# Mutations in a minibinder against an Actinomyces histidine kinase

The target is a histidine kinase from Actinomyces, possibly a single domain of it, with the sequence: MSERLTAGTAVQWAEGSWTAVVTPNGLMLLPPEVSDELVNRVWRLLRSGSATMTDVLDELLVAQGGRIASIPDFALLLLSDNGDVHLALRGVPALEVDGEIVDARAVSTWCETVLPAPSSVQVRVHEAPGARMRPVVDGVVAASVVRLGDQRTAAVVIDEA

The starting design is a 63-residue minibinder: SRRSREYLDERRMRRLFGVDADGYIDLEEDDRGRITVYEPPDYPDLSVNEEAVREWVREYRRR

Modelled complex:
Amino acid sequence: MSERLTAGTAVQWAEGSWTAVVTPNGLMLLPPEVSDELVNRVWRLLRSGSATMTDVLDELLVAQGGRIASIPDFALLLLSDNGDVHLALRGVPALEVDGEIVDARAVSTWCETVLPAPSSVQVRVHEAPGARMRPVVDGVVAASVVRLGDQRTAAVVIDEA
Amino acid sequence: SRRSREYLDERRMRRLFGVDADGYIDLEEDDRGRITVYEPPDYPDLSVNEEAVREWVREYRRR
């Protein structure tokens, strides 16, 4: 029985250098250089429960003087009632969805897509050897990895004795 | 298939997965005797020692 990733799904995170803005309605990962002012505006917007991809991207554009080239790298995940996850990725963040990697390294702006009812989503912005996953429901944390859902990764498969 | 959860002390966790804490690991054996050992989910950057895991599985099978 798989659980859907709907609003209010708990986020797991591992400590790191990027800013993870987490709300019950979605999350955003931003580089550490992004101002506290912009981080707070994104957090309030995501908490509203009515933010669209366009709303969040508009906040980034305004903060950067309207220049797409000045938008920082980011990962943005918006949760919906049906378990679909709306995704936008720019630059460094790499996403793993049910074992498959998605990133935006091949595009000049960002990759935007809808993930149809995934069982798990994990976003990594850098390696964090030795870091442990911890829960967060709402707030701003410094992270290397964020995860929604349960992830089971095979470490070793042994066919014969 | 048969599912098991096994406790590993800190020494074993460090040897198998590079983790400095004790914990539980999950494994699954299918009808053909194939065993899948899963990564501890609380650590996103593990150092899996495949040889050590295989050695541990040999001990597990003797139970």

The site combines target strands with neighbouring loops. In the starting model, the binder's third strand and the residue after it pair with target Thr153 to Ile158 through backbone hydrogen bonds. The binder loop from Pro41 to Asp45 reaches target Arg124, Arg132, Met133 and Arg147, while the binder's second helix covers target Val156 and Ile158.

All structures and outcomes here come from computational models, and none has been checked by experiment. Each candidate is made from, and compared with, the incumbent, the best design up to that point.

## Glu39 to Tyr

This change seems, in the model, to hurt binding severely. Binder Glu39 lies just past the third strand, where it forms a backbone hydrogen bond with target Thr153 and rests against Thr153 and Ala155. With Tyr there is no reliable pose. The backbone bond needs no particular side chain, so the ring may fit poorly, or the lost charge may matter at this arginine-rich site.

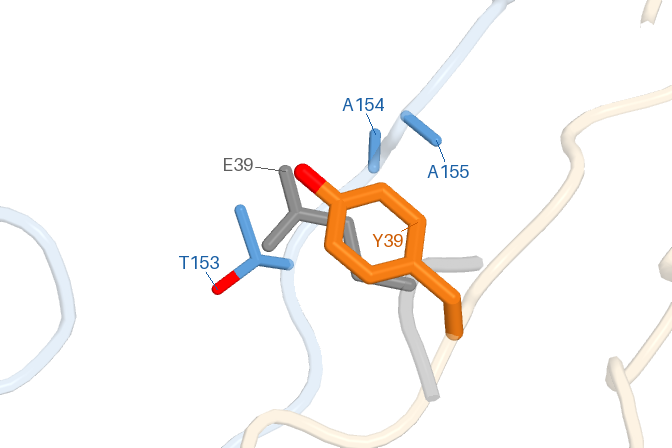
Glu39 to Tyr, overlaid on the incumbent's pose beside target Thr153, Ala154 and Ala155, with the old side chain gray, the new one orange and target residues blue. Throughout, dashed lines are the polar contacts of just the one model drawn; a bond that most other predictions lack is treated as absent in the text.

## Tyr43 to Ser

For the Ser43 variant, the interface is predicted to bind worse. Binder Tyr43 lies against target Arg132, whereas Ser keeps no consistent contact. The pose shifts, binder Asp42 loses its salt bridge to Arg132 and its backbone bond to Met133, and binder Pro41 loses its bond to Arg147. Aromatic rings pack well against arginine, and this one probably steadies the surrounding loop.

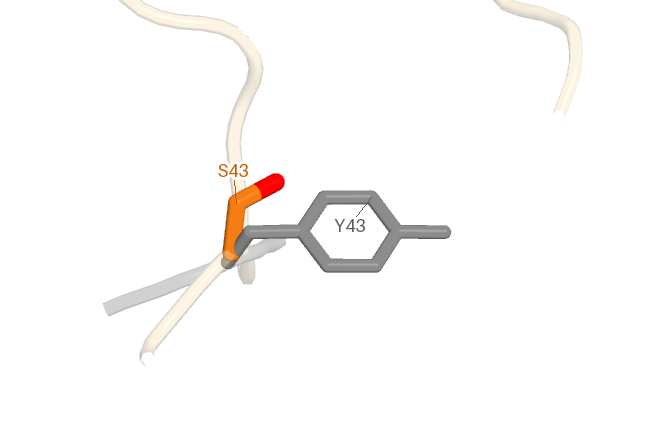
Tyr43 to Ser, with the old binder overlaid on the new pose and no target residue near enough to draw.

## Glu28 to Asp and Val37 to Tyr

The computed verdict on this candidate is a greatly impaired binder. Glu28, in the binder's second strand, forms a salt bridge with target Arg152, and Val37, in the third, makes backbone bonds with target Ala155 and Val156. The candidate cannot be placed with confidence. A shorter acid might fall short of the arginine, and a bulky ring might disturb strand pairing, but the effects cannot be separated.

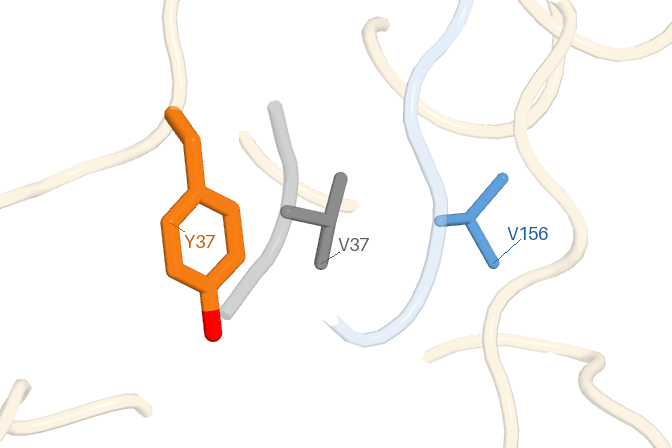
Val37 to Tyr, overlaid on the incumbent's pose near target Val156.

## Glu39 to Leu and Asp42 to Tyr

With these mutations, the binder is expected to hold the target far less firmly. Binder Glu39 normally meets target Thr153 and Ala155, while Asp42 pairs with the charge of Arg132 and the backbone of Met133. No dependable pose remains. Both mutations replace a loop acid with a largely nonpolar group, which may suit the nearby arginines poorly, though either could be responsible.

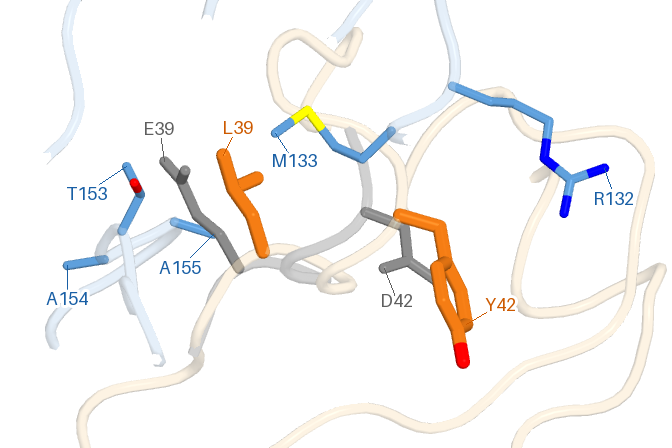
Glu39 to Leu and Asp42 to Tyr, with target Arg132, Met133 and Thr153 to Ala155.

## Pro44 to Val

The Val44 change seems to help predicted binding greatly. Binder Pro44 sits against target Ala14, Met133 and Val145 and accepts a backbone hydrogen bond from Arg124. Val gives up the Ala14 and Arg124 contacts but keeps Met133 and Val145, adds packing against Ala131, and forms backbone bonds with Gly130 and Ala131.

Proline has no amide hydrogen to donate and restricts the shape of the backbone. Valine probably frees the binder loop to pair with the target loop while still covering the nonpolar patch. This candidate becomes the incumbent.

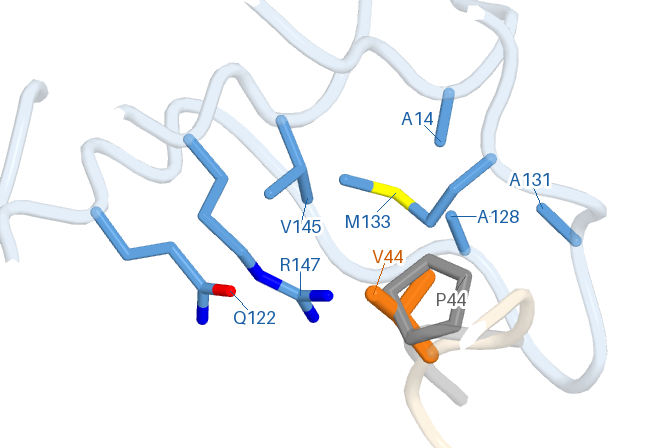
Pro44 to Val, among target residues including Ala14, Ala131, Met133 and Val145.

## Asp45 to Glu

For the Glu45 variant, the modelled interface binds about as well as before. In the incumbent, binder Asp45 forms a salt bridge with target Arg124, hydrogen bonds to the backbones of Ala128 and Gly130, and touches Ala128 and Pro129. Glu preserves all of this and adds packing against Arg124 and Glu127. Either acid appears to serve, and the incumbent keeps Asp45.

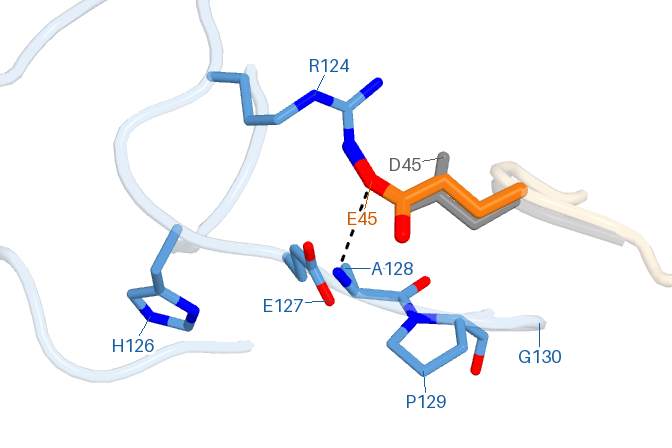
Asp45 to Glu, with target Arg124 and His126 to Gly130.

## Glu39 to Asp and Tyr43 to Asn

The predicted verdict here is a severely impaired binder, with no trustworthy pose. The mutations shorten the binder side chain that lies against target Thr153 and Ala155 and remove the ring that lies against Arg132. Losing that ring was already costly with Ser43, so this result cannot establish whether Asp alone is tolerated at position 39.

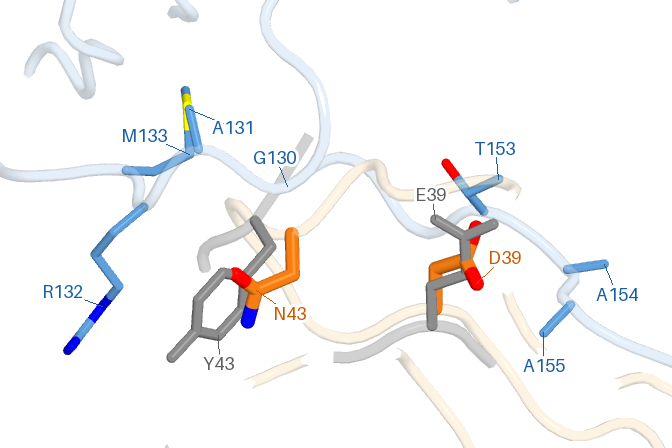
Glu39 to Asp and Tyr43 to Asn, overlaid on the incumbent's pose near target Gly130 to Met133 and Thr153 to Ala155.

## Ile35 to Leu and Arg61 to Tyr

With this pair, the binder is predicted to hold the target more firmly. Binder Ile35, in the third strand, makes a backbone bond with target Ile158. Leu keeps that bond and also packs against Ile158. In the second helix, binder Arg61 has a salt bridge with target Glu160. Tyr makes no lasting contact, but the neighbouring Arg62 takes over the bridge.

Added nonpolar contact with the charge pair preserved is a plausible explanation, although neither mutation is tested alone. Both join Val44 in the new incumbent.

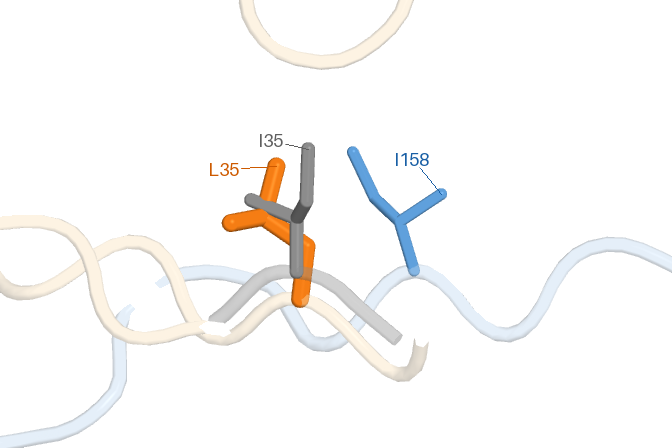
Ile35 to Leu, beside target Ile158.

## Glu50 to Trp

The Trp50 change seems to hurt badly in the prediction. Binder Glu50, in the second helix, rests on target Val156, and so does Trp. Elsewhere, however, binder Thr36 loses its packing against Ala154, Tyr38 against Thr153, and Val48 against Ala155. The large indole may push the binder away from this stretch of the target.

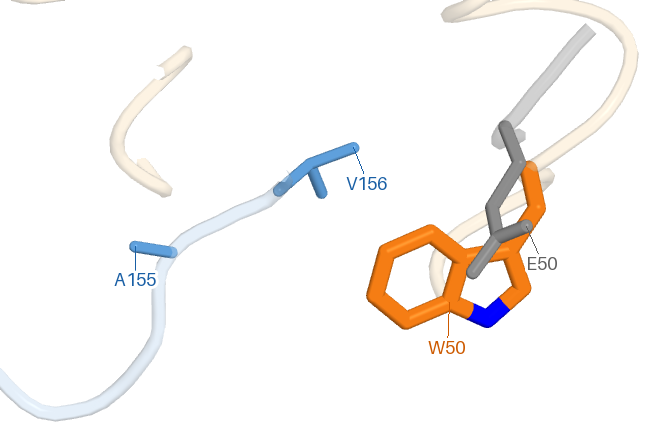
Glu50 to Trp, with target Ala155 and Val156.

## Gly33 to Gln and Asp42 to Arg

For this variant, the interface is expected to bind far worse, and no convincing pose emerges. Binder Gly33, in the third strand, only grazes target Ile158. In the incumbent, Asp42 lies against Arg132 and bonds to the backbone of Met133. Arg42 would bring like charges together, while Gln33 could strain a backbone shape that suits glycine. Either might explain the loss.

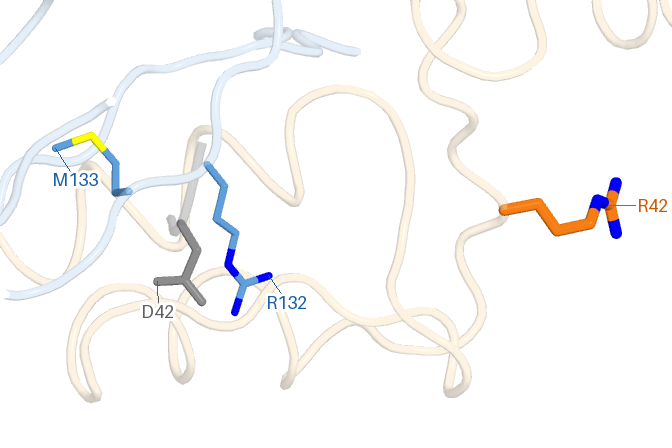
Asp42 to Arg, overlaid on the incumbent's pose near target Arg132 and Met133.

## Gly33 to Leu and Val37 to Met

The modelled verdict on this pair is a heavily impaired binder that cannot be reliably positioned. Both mutations enlarge residues of the binder's third strand: Gly33 at the fringe of target Ile158, and Val37 where it pairs with Ala155 and Val156. Valine's branched side chain favors a strand, and both Met here and Tyr earlier may fit less well. Neither is tested in isolation.

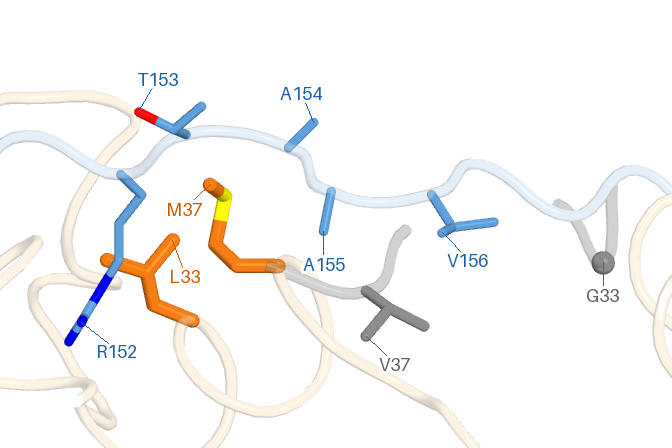
Val37 to Met and Gly33 to Leu, overlaid on the incumbent's pose with target Arg152 to Val156.

## Leu35 to Arg and Asp42 to Ile

With these mutations, the binder's computed hold on the target is far weaker, and its pose is uncertain. Arg puts a charge where binder Leu35 packs against the nonpolar target Ile158. Ile puts a branched hydrocarbon where binder Asp42 meets Arg132 and Met133. Both look like chemical mismatches, but their shares of the loss are unknown.

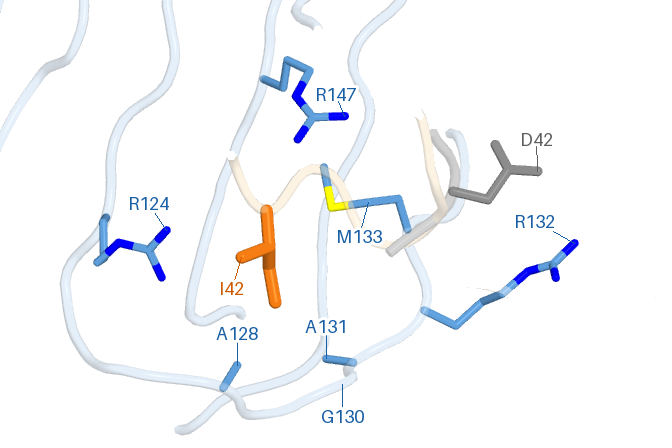
Asp42 to Ile, overlaid on the incumbent's pose among target residues including Arg124, Arg132, Met133 and Arg147.

## Tyr43 to Glu

The Glu43 change seems to damage predicted binding greatly. An acid might appear a natural partner for target Arg132, but Glu forms no salt bridge and touches Gly130 and Ala131 instead. Binder Asp42 also loses its contact with Arg132, and Asp45 its backbone bond with Gly130. As with Ser43, removing the ring appears to unsettle neighbouring loop residues.

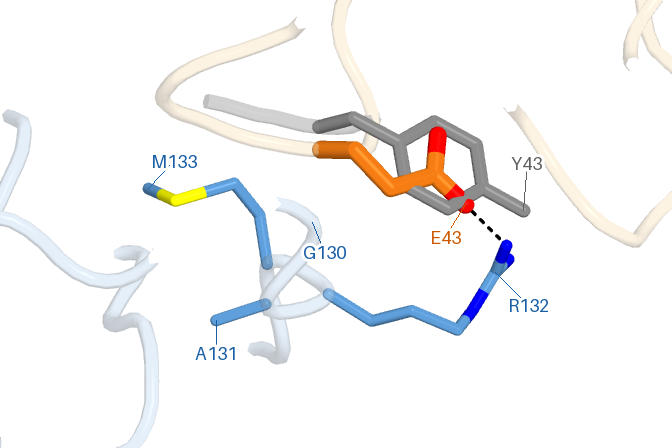
Tyr43 to Glu, with target Gly130, Ala131, Arg132 and Met133.

## Val48 to Glu

For the Glu48 variant, the interface is predicted to bind much worse. Binder Val48, in the loop before the second helix, packs against target Ala155. With Glu the model finds no credible arrangement. Burying a carboxylate against a methyl group, with no partner for its charge, is a likely cause.

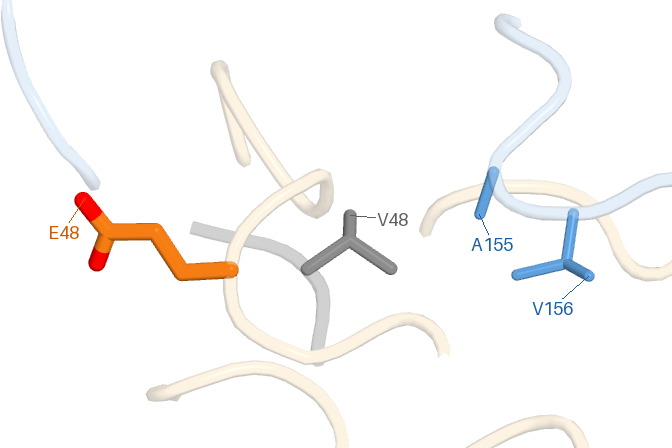
Val48 to Glu, overlaid on the incumbent's pose near target Ala155 and Val156.

## Phe17 to Tyr

The computed verdict on Tyr17 is a strongly impaired binder without a well-defined pose. Phe17, in the binder's first helix, makes only marginal contact with target Ala155, which does not explain so large an effect. The added hydroxyl may be poorly accommodated in a nonpolar space within the binder or at the interface.

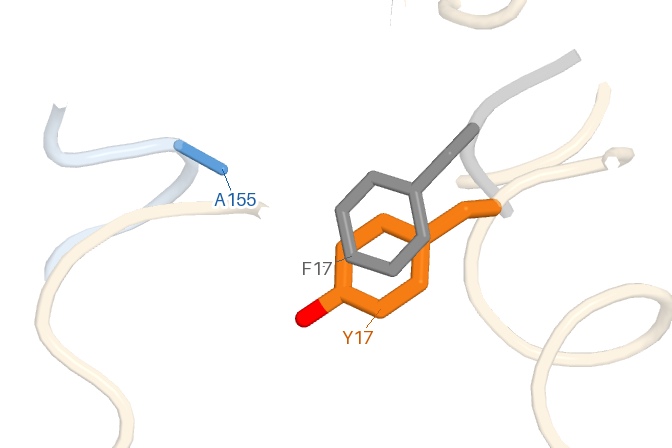
Phe17 to Tyr, overlaid on the incumbent's pose near target Ala155.

## Asp42 to Asn

With Asn42, the binder is expected to hold the target about as firmly as before. Asn keeps the backbone bond with target Met133 but loses the packing against Arg132. Binder Val44 gains contact with Ala128, while Pro41 loses its bond to Arg147. The negative charge therefore appears dispensable, and a small polar side chain may be enough. The incumbent keeps Asp42.

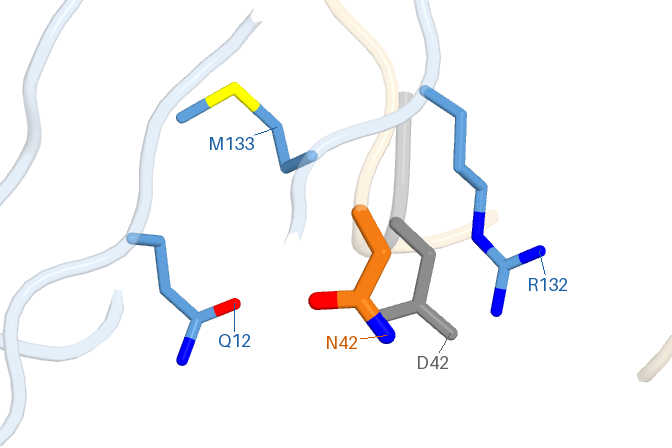
Asp42 to Asn, with target Gln12, Arg132 and Met133.

## Final design

The best design carries Pro44 to Val, Ile35 to Leu and Arg61 to Tyr. It is predicted to bind far better than the starting design, and its interface is modelled with confidence.

Its sequence is: SRRSREYLDERRMRRLFGVDADGYIDLEEDDRGRLTVYEPPDYVDLSVNEEAVREWVREYYRR

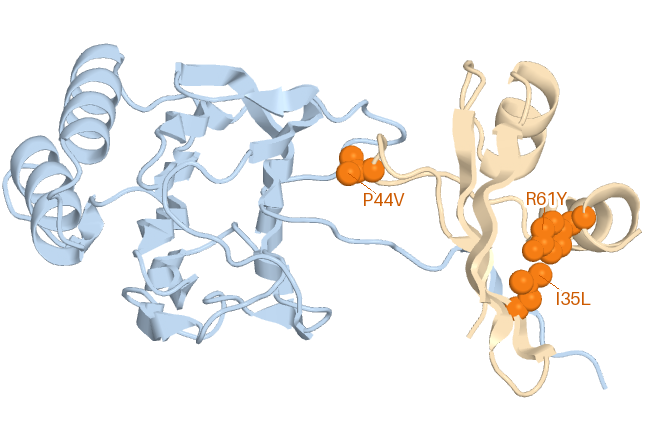
The whole final complex, with the target pale blue, the binder pale orange and the side chains that differ from the start as orange spheres.

## What the target wants from a binder

The predictions favor backbone pairing with target Thr153 to Ile158, supplied by binder Leu35, Val37 and Glu39. Nonpolar contact supports it, with binder Val48 against Ala155 and Leu35, Val53 and Val57 against Val156 or Ile158. Beyond these, binder Arg62 supplies a positive partner for target Glu160.

In the binder loop, the models favor a small nonpolar residue with a free backbone amide at position 44, able to bond with target Gly130 and Ala131 and cover Met133 and Val145. Position 43 is best served, among the residues tried, by a tyrosine ring against Arg132. Position 45 accepts either acid opposite Arg124, and position 42 accepts Asp or Asn.

The predictions argue against proline at binder position 44, Ser or Glu at 43, an acid at 48, Tyr at 17 or 39, and Trp at 50. Larger residues at 33 and 37, Arg at 35, and bulky or positive residues at 42 also warrant caution, although that evidence comes only from paired mutations.